Client: Which surface of this NAD(P)-dependent oxidoreductase does the minibinder cover?
Target: MKKVAITGAEGTIGNVLREGLKKDYEIVSIDIGGTPAVDTANYKELYEAVDGADAIIHLAWDTEKENFRSGQINPDNVQMIYNVYQIATEKGIPRVITASSVHADNFYEWKGPGLLSAQRPNQVPDSPYGASKAFMEALGKYYSKKGLEVVAVRFGGINPENVPPAEAEDRIGKYERLVWLSHGDCVDLIKKCLEEPIPGNFAAIYAVSENEGKVHDTSNPVGWAPKDSAQTFGK
Starting binder: QFDPDDSDAEVMRNLFEAASALAEMMREDAEENGDPETRKQARQFMKFIYKILMKLAENNSGGSFNSSDFSEFKEVYEEFAERYR

Predicted starting complex, target first:
């Protein structure tokens, strides 16, 4: 049974993954609000907490100061990124899965042709938050050249209630529904990211459900195909 | 996936480009907010990024990078650092 360390384990995605993975994996929960508390921005604390892990899922992010609506950056978020990659490399932990974002590449202005690919060159983040996530992906690519397997998951909108956003008239509200990600599709993706080969040691994957009018190309090297749709979920 | 043909030099260039884009967004935020504390946080963040990139560049100087690749990255890096000194 693989041992999987999850930073930010008590956040929304962390709760979804701990519940969805608990039957198949030994989970090490890492959170600054946990018991015991572990600060991912503290190198020594994280180094000890991930001992013996087969993979790290890095979800920890201070969203109070740094989110896609604010114009602010929290340096602790960057420190955590560095710590996770460097510690995984030093300890020989073979794989890191990171929580990037759809905001790492501005999708509001995408005109085609086709769906917005995770493979397109020249990302254009839509915010300082998005830029920080793009930086995390680039640093992951750097560590992948050193042998670390890195999967950057560009999460859409996932909520505790597992409910698609209501239909909305405004542009932002419409896009929130388009990028919705169900709990089931999230867990299925992460299981595949934990188990499947990562060609070239690096992959970026859009994590949104099969929503009508979706903008993002969810093609990926791990065989994931989202099954839920915001339009039919719960009906 | 990312471009599988990326060389080490191309990967480092992408890191500097991503860091530069982030730095521009932070500069714009600090100017719009006009808040001394926000400016201080932006400067501390840029110093932190600078230290990480310096460490990564040093770790690669004795590896697969040749001296001309390192010199190119060092010049870009120093220009970036001077801009956000």
């Amino acid at each position: 049974m693989k041992k999987v360390a999850i930073t930010g384990a008590e956040g929304t995605i962390g709760n979804v993954l701990r519940e969805g993975l608990k039957k198949d994996y030994e989970i090490v929960s890492i959170d600054i609000g946990g018991t015991p508390a572990v600060d991912t921005a503290n190198y020594k604390e994280l180094y000890e907490a991930v001992d013996g892990a087969d993979a790290i899922i890095h979800l920890a992010w201070d969203t109070e100061k740094e989110n896609f609506r604010s114009g602010q950056i929290n340096p602790d978020n960057v420190q955590m990124i560095y710590n996770v990659y460097q510690i995984a490399t030093e300890k020989g932990i073979p794989r890191v899965i990171t929580a990037s974002s759809v905001h790492a590449d501005n999708f509001y202005e995408w005109k085609g042709p086709g769906l917005l690919s995770a493979q397109r060159p020249n990302q254009v983040p839509d915010s300082p938050y998005g830029a920080s996530k793009a930086f995390m992906e680039a640093l992951g690519k750097y560590y992948s050249k050193k042998g670390l397997e890195v999967v950057a998951v560009r999460f859409g909108g996932i909520n505790p209630e597992n409910v698609p956003p209501a239909e909305a008239e405004d542009r932002i509200g419409k896009y929130e529904r388009l990028v919705w990600l169900s709990h089931g599709d999230c867990v299925d993706l992460i299981k595949k990211c934990l188990e499947e080969p990562i060609p070239g040691n690096f992959a970026a994957i859009y994590a949104v459900s099969e929503n009508e009018g979706k903008v993002h190309d969810t093609s990926n090297p791990v065989g994931w195909a989202p099954k839920d749709s915001a339009q039919t979920f719960g009906k | 996936q990312f471009d599988p043909d990326d060389s080490d030099a191309e990967v480092m260039r992408n890191l500097f480009e991503a860091a530069s884009a982030l730095a521009e967004m932070m500069r714009e935020d600090a100017e719009e907010n006009g808040d001394p504390e926000t400016r201080k946080q932006a400067r501390q963040f840029m110093k932190f990024i600078y230290k990480i990139l310096m460490k990564l560049a040093e770790n690669n100087s004795g590896g697969s990078f040749n001296s001309s690749d390192f010199s190119e990255f060092k010049e870009v890096y120093e220009e970036f650092a001077e801009r956000y000194r």

Consultant: A largely hydrophobic, helical patch around target F135, with I73, P75 and P128 toward one end and K141, Y142 and K145 toward the other. Two binder helices and an N-terminal loop lie across it. Every structure and outcome here is a model's prediction, with nothing measured.

Client: What does L15Y/A19V do to the binder?

Consultant: It is predicted to be deleterious. In helix 1, L15 sits against target F135, A138, L139 and Y142, and A19 against F135. The enlarged side chains may crowd this patch, but the candidate has no reliable pose to show it.

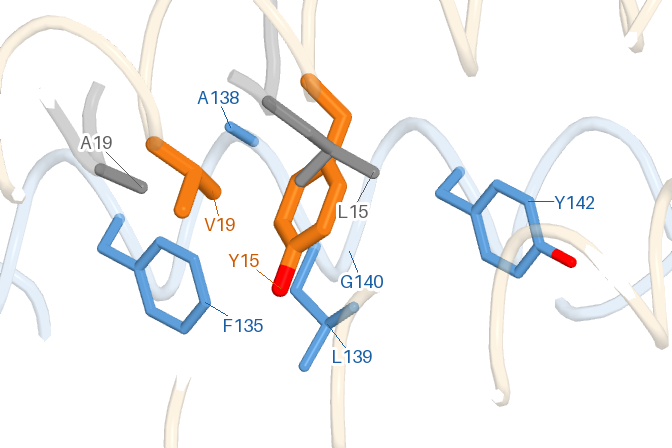
L15Y/A19V overlaid on the earlier pose near target F135 and Y142, with old side chains gray, new ones orange and target residues blue. In every panel, a dashed line is a polar contact in that particular model; some don't hold up in repeat predictions, and the text doesn't count them.

Client: And L15A alone?

Consultant: Inferior by the score, again without a dependable pose. Alanine probably leaves the space that leucine fills empty.

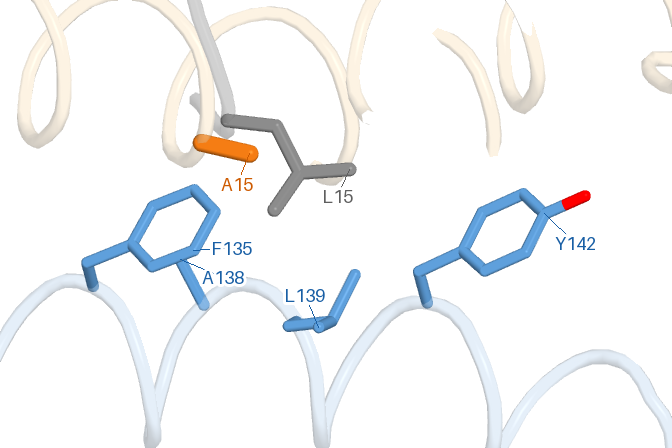
L15A beside target F135, A138, L139 and Y142.

Client: How about N14E/M26H?

Consultant: This pair is predicted to be beneficial and becomes the baseline. In helix 1, N14 only grazes target A138, whereas E14 forms a salt bridge with K141. H26 keeps methionine's contact with target I73 and adds P128. Either edit could be responsible.

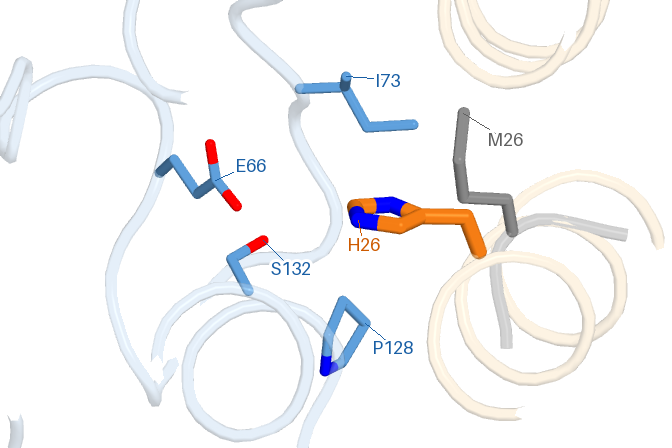
M26H near target I73, P128 and S132.

Client: What of Q1R/L22E/F48L/K55R?

Consultant: Far inferior by the score, with no trustworthy pose. Putting a charge where helix 1's L22 meets target A131, S132 and F135 is a plausible cause. However, the edits also disturb F48, on target V78 and Q79, and the more peripheral Q1 and K55.

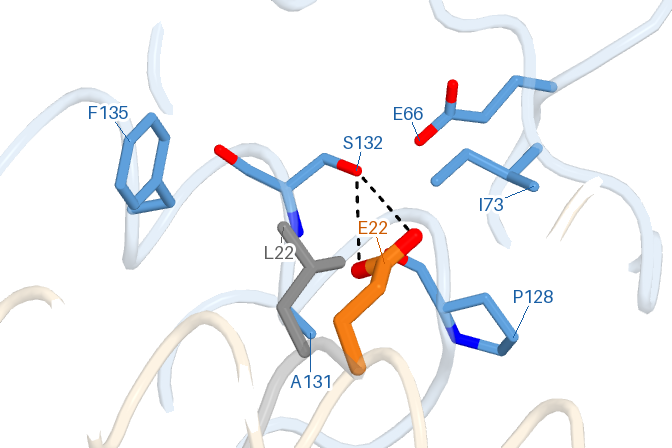
L22E near target A131, S132 and F135.

Client: L15Q/D29E?

Consultant: The prediction is strongly deleterious, and the placement uncertain. Glutamine brings a polar amide to leucine's hydrophobic site, which I suspect matters more than lengthening D29 beside target G71 and P128.

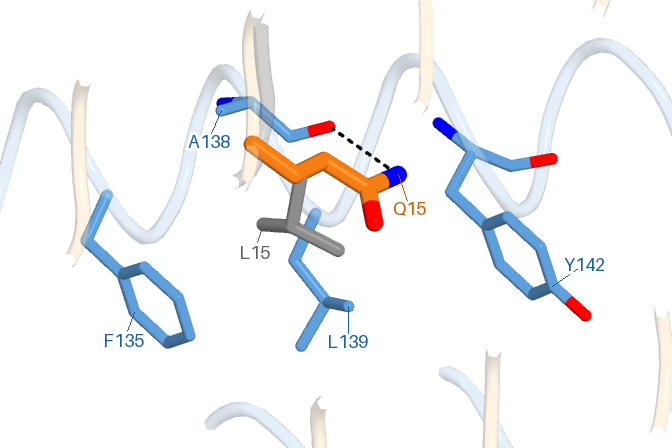
L15Q beside target F135, A138, L139 and Y142.

Client: How does P4W/L56I fare?

Consultant: It is predicted to be neutral, so the baseline stays. In helix 2, I56 rests on target Y142 as leucine does. The loop's P4 hardly reaches the target, and tryptophan finds no lasting partner.

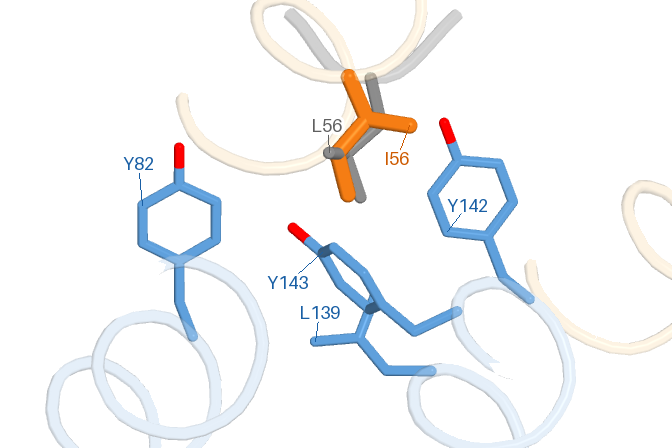
L56I near target Y82, L139 and Y142.

Client: And D8Y/E14L/L56N/N60L?

Consultant: By the score it is far inferior, and no pose is convincing. It removes E14's salt bridge and N60's hydrogen bond to target K146, makes the side chain on Y142 polar, and adds bulk near K145. I cannot separate these effects.

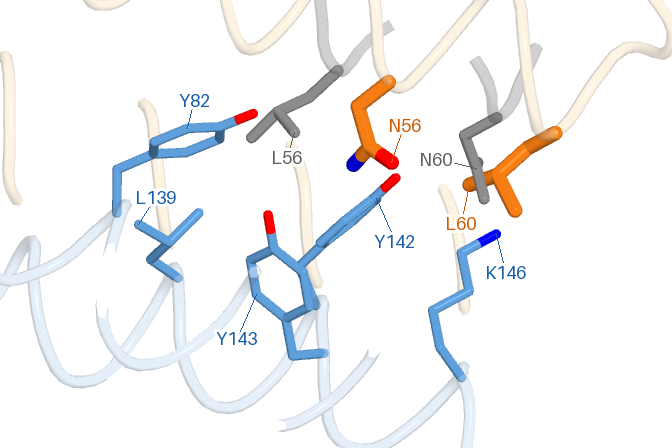
L56N/N60L overlaid on the earlier pose near target Y142 and K146.

Client: What happens with L15N/F45M?

Consultant: A strongly deleterious prediction, without a credible pose. Asparagine makes position 15 shorter and polar, while methionine replaces a helix 2 ring lying on target I73, P75 and V78. Earlier results make position 15 my suspect.

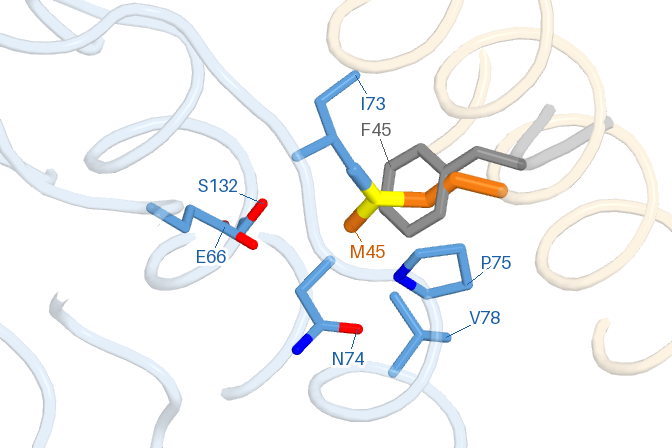
F45M near target I73, P75 and V78.

Client: P4I/K55V?

Consultant: Essentially level by the score, and not kept. I4 only brushes target Q119, and V55 gives up lysine's faint contact with Y82. Both positions appear marginal.

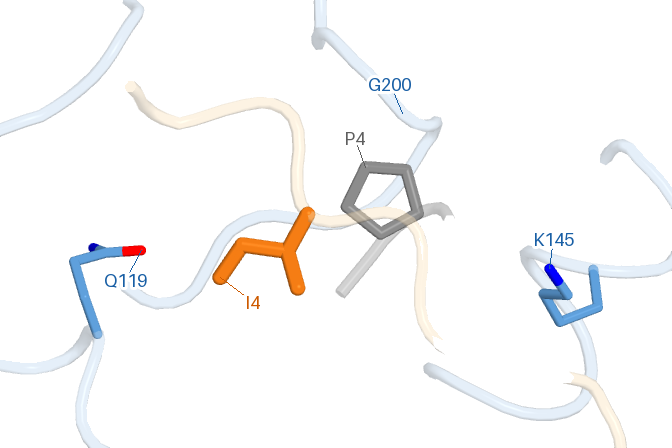
P4I near target Q119, K145 and G200.

Client: What about L22Q by itself?

Consultant: It is predicted to be strongly deleterious. Losing leucine's packing on target A131, S132 and F135 without compensation could explain that, though the pose is too uncertain to tell.

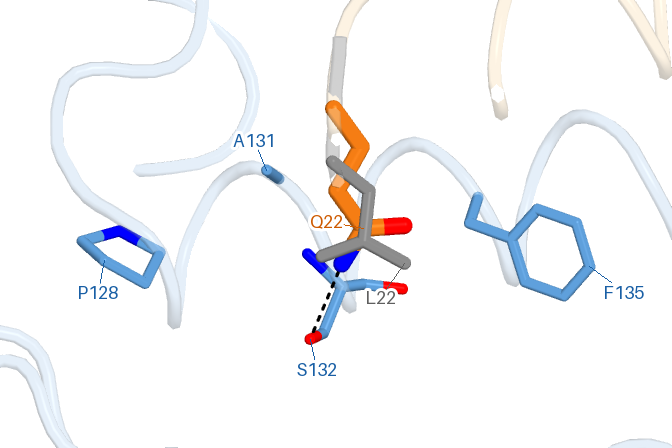
L22Q near target P128, A131, S132 and F135.

Client: And D29Y/F45M?

Consultant: Superior by the score, making it the new baseline. Y29 keeps the contacts with target G71 and P128 and hydrogen-bonds to the backbone of S70. M45 covers the same residues as phenylalanine, which further implicates L15N in the earlier pairing.

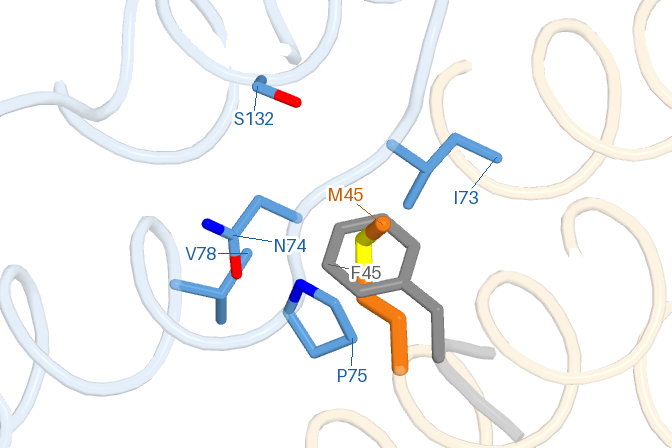
F45M beside target I73, P75, V78 and S132.

Client: Does M25S change anything?

Consultant: It is predicted to be neutral and is set aside. Helix 1's M25 lies on target P125, S127, P128 and A131. Serine scarcely reaches them, so that packing seems dispensable.

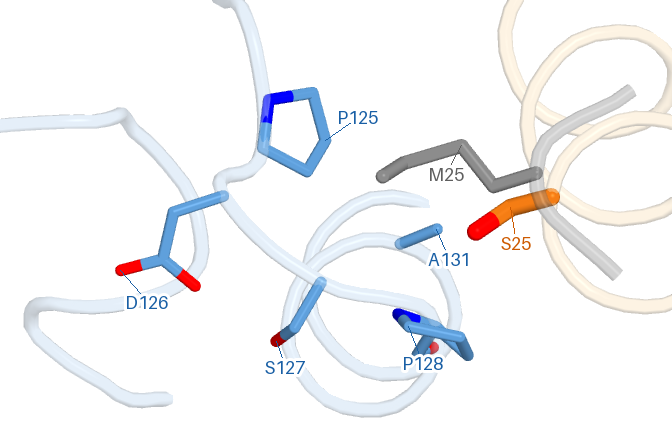
M25S near target P125, S127, P128 and A131.

Client: F48I?

Consultant: This edit is predicted to be beneficial and joins the baseline. In helix 2, isoleucine keeps target Q79 and trades V78 for P75. A compact, branched side chain may fit there better than a ring.

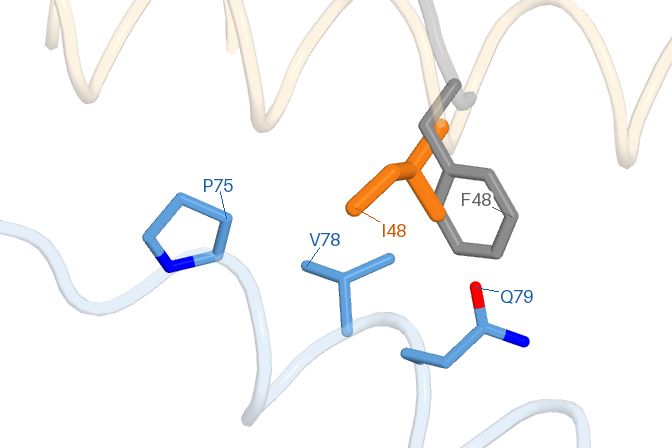
F48I beside target P75, V78 and Q79.

Client: How is D8I/A21T/M25S/I49V?

Consultant: Superior by the score, so it takes over as the baseline. In helix 1, D8 barely meets target K145, but I8 packs against it and Y142. T21 reaches P125, where alanine has no steady contact. S25 touches little, and helix 2's V49 retains V78 and F135. The added packing may explain the gain, though neither I8 nor T21 is isolated.

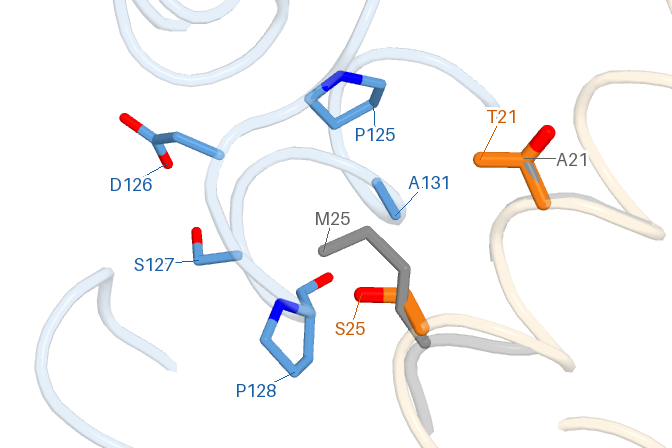
M25S/A21T near target P125, S127 and P128.

Client: What about F2L/L22N?

Consultant: The prediction is neutral, leaving the baseline alone. The loop's L2 keeps target F202 but loses K141. N22 gives up F135 and hydrogen-bonds to the side chain and backbone of S132. That may supply compensation that glutamine cannot, although the surrounding binder also differs now.

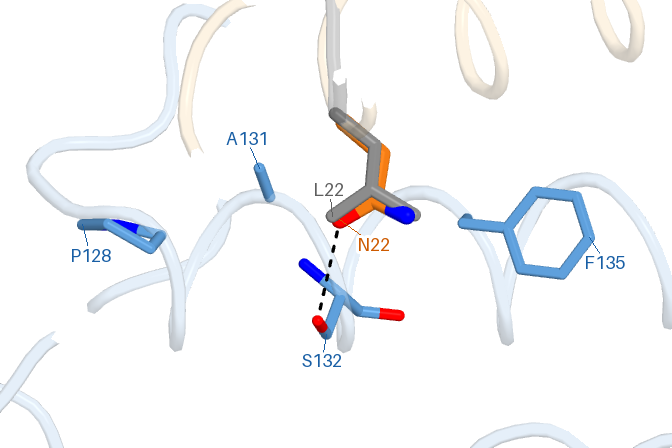
L22N near target A131, S132 and F135.

Client: And A18D/L22V?

Consultant: It ranks as inferior by the score. Helix 1's A18 skims target A134, F135 and A138, and D18 presses a charge against nonpolar A138. V22 keeps A131 and F135 but loses S132. Either could be costly.

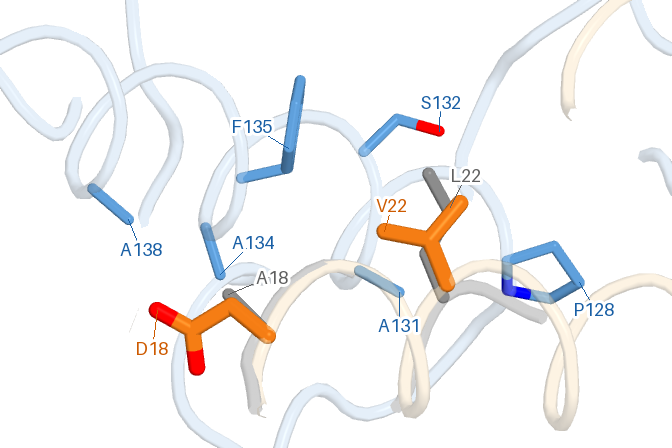
L22V/A18D near target A131, F135 and A138.

Client: F2L/D6Q/A18V/L22F?

Consultant: Predicted to be neutral, and not carried forward. L2 keeps phenylalanine's partners, and Q6 adds a hydrogen bond to target K141. V18 packs on A134, F135 and A138, and F22 extends to V78, while T21 loses P125. The added contacts bring no net gain.

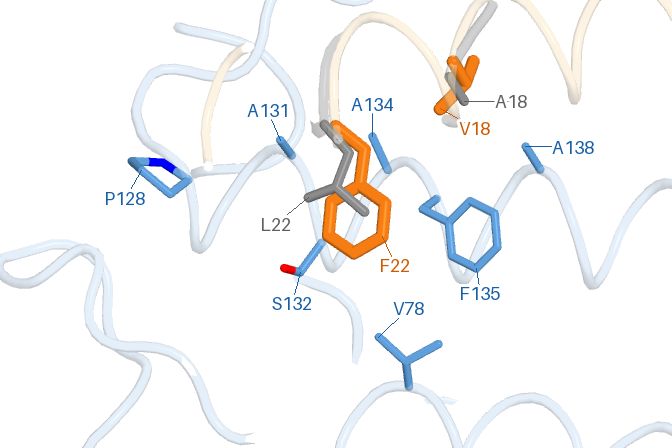
L22F/A18V near target V78, A134, F135 and A138.

Client: What does Q1H/L15Y give?

Consultant: It is predicted to be deleterious. Q1 just grazes target Q119, while H1 contacts P121 and makes a backbone hydrogen bond to K141. Y15 keeps F135 and L139 but loses A138, and V49 loses V78, suggesting that tyrosine fits less well than leucine.

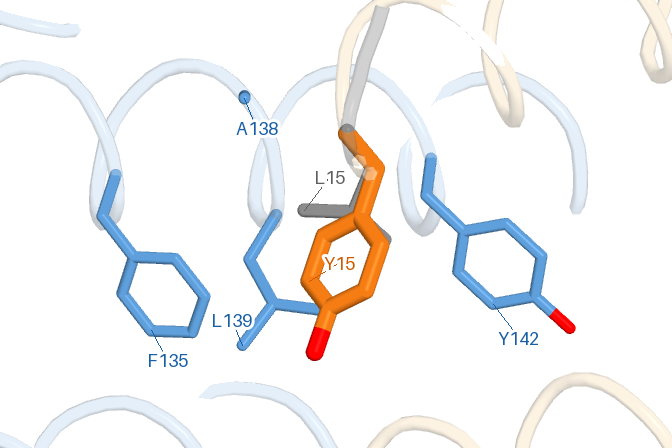
L15Y beside target F135, A138, L139 and Y142.

Client: Which design comes out best overall?

Consultant: The one carrying D8I/N14E/A21T/M25S/M26H/D29Y/F45M/F48I/I49V. It is far superior to the start by the score, with a confidently predicted interface.
Final binder: QFDPDDSIAEVMRELFEAASTLAESHREYAEENGDPETRKQARQMMKIVYKILMKLAENNSGGSFNSSDFSEFKEVYEEFAERYR

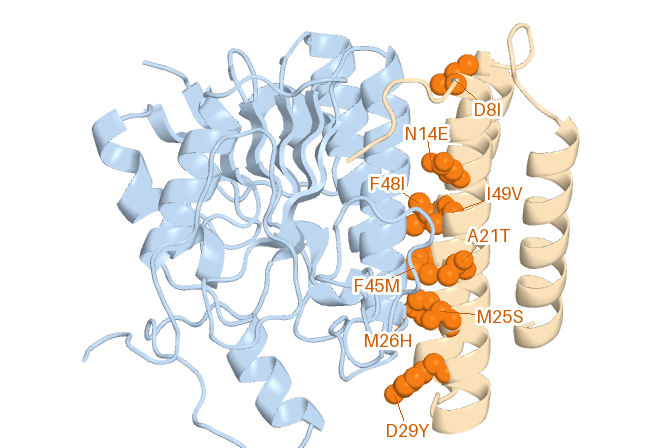
The final complex, with the target pale blue, the binder pale orange and side chains that differ from the start as orange spheres.

Client: So what does this target want from a binder?

Consultant: The predictions favor a hydrophobic core on target F135, A138 and L139, with leucine at binder position 15. Every candidate making that residue smaller, larger or polar fares worse. Position 22 suits leucine, though phenylalanine, or asparagine bonding to target S132, is tolerated in combination.

On helix 2, they favor medium-sized hydrophobic side chains: M45, I48 and V49 over target I73, P75 and V78, and leucine or isoleucine at 56 on Y142. Around the core, the favored combinations include I8 on target Y142 and K145, acidic E14 facing K141, T21 on P125, H26 on I73 and P128, and Y29 by G71.

Positions 4 and 25 appear to matter little. The predictions argue against glutamine at 22 and, less certainly because other edits accompany them, acidic side chains at 18 or 22.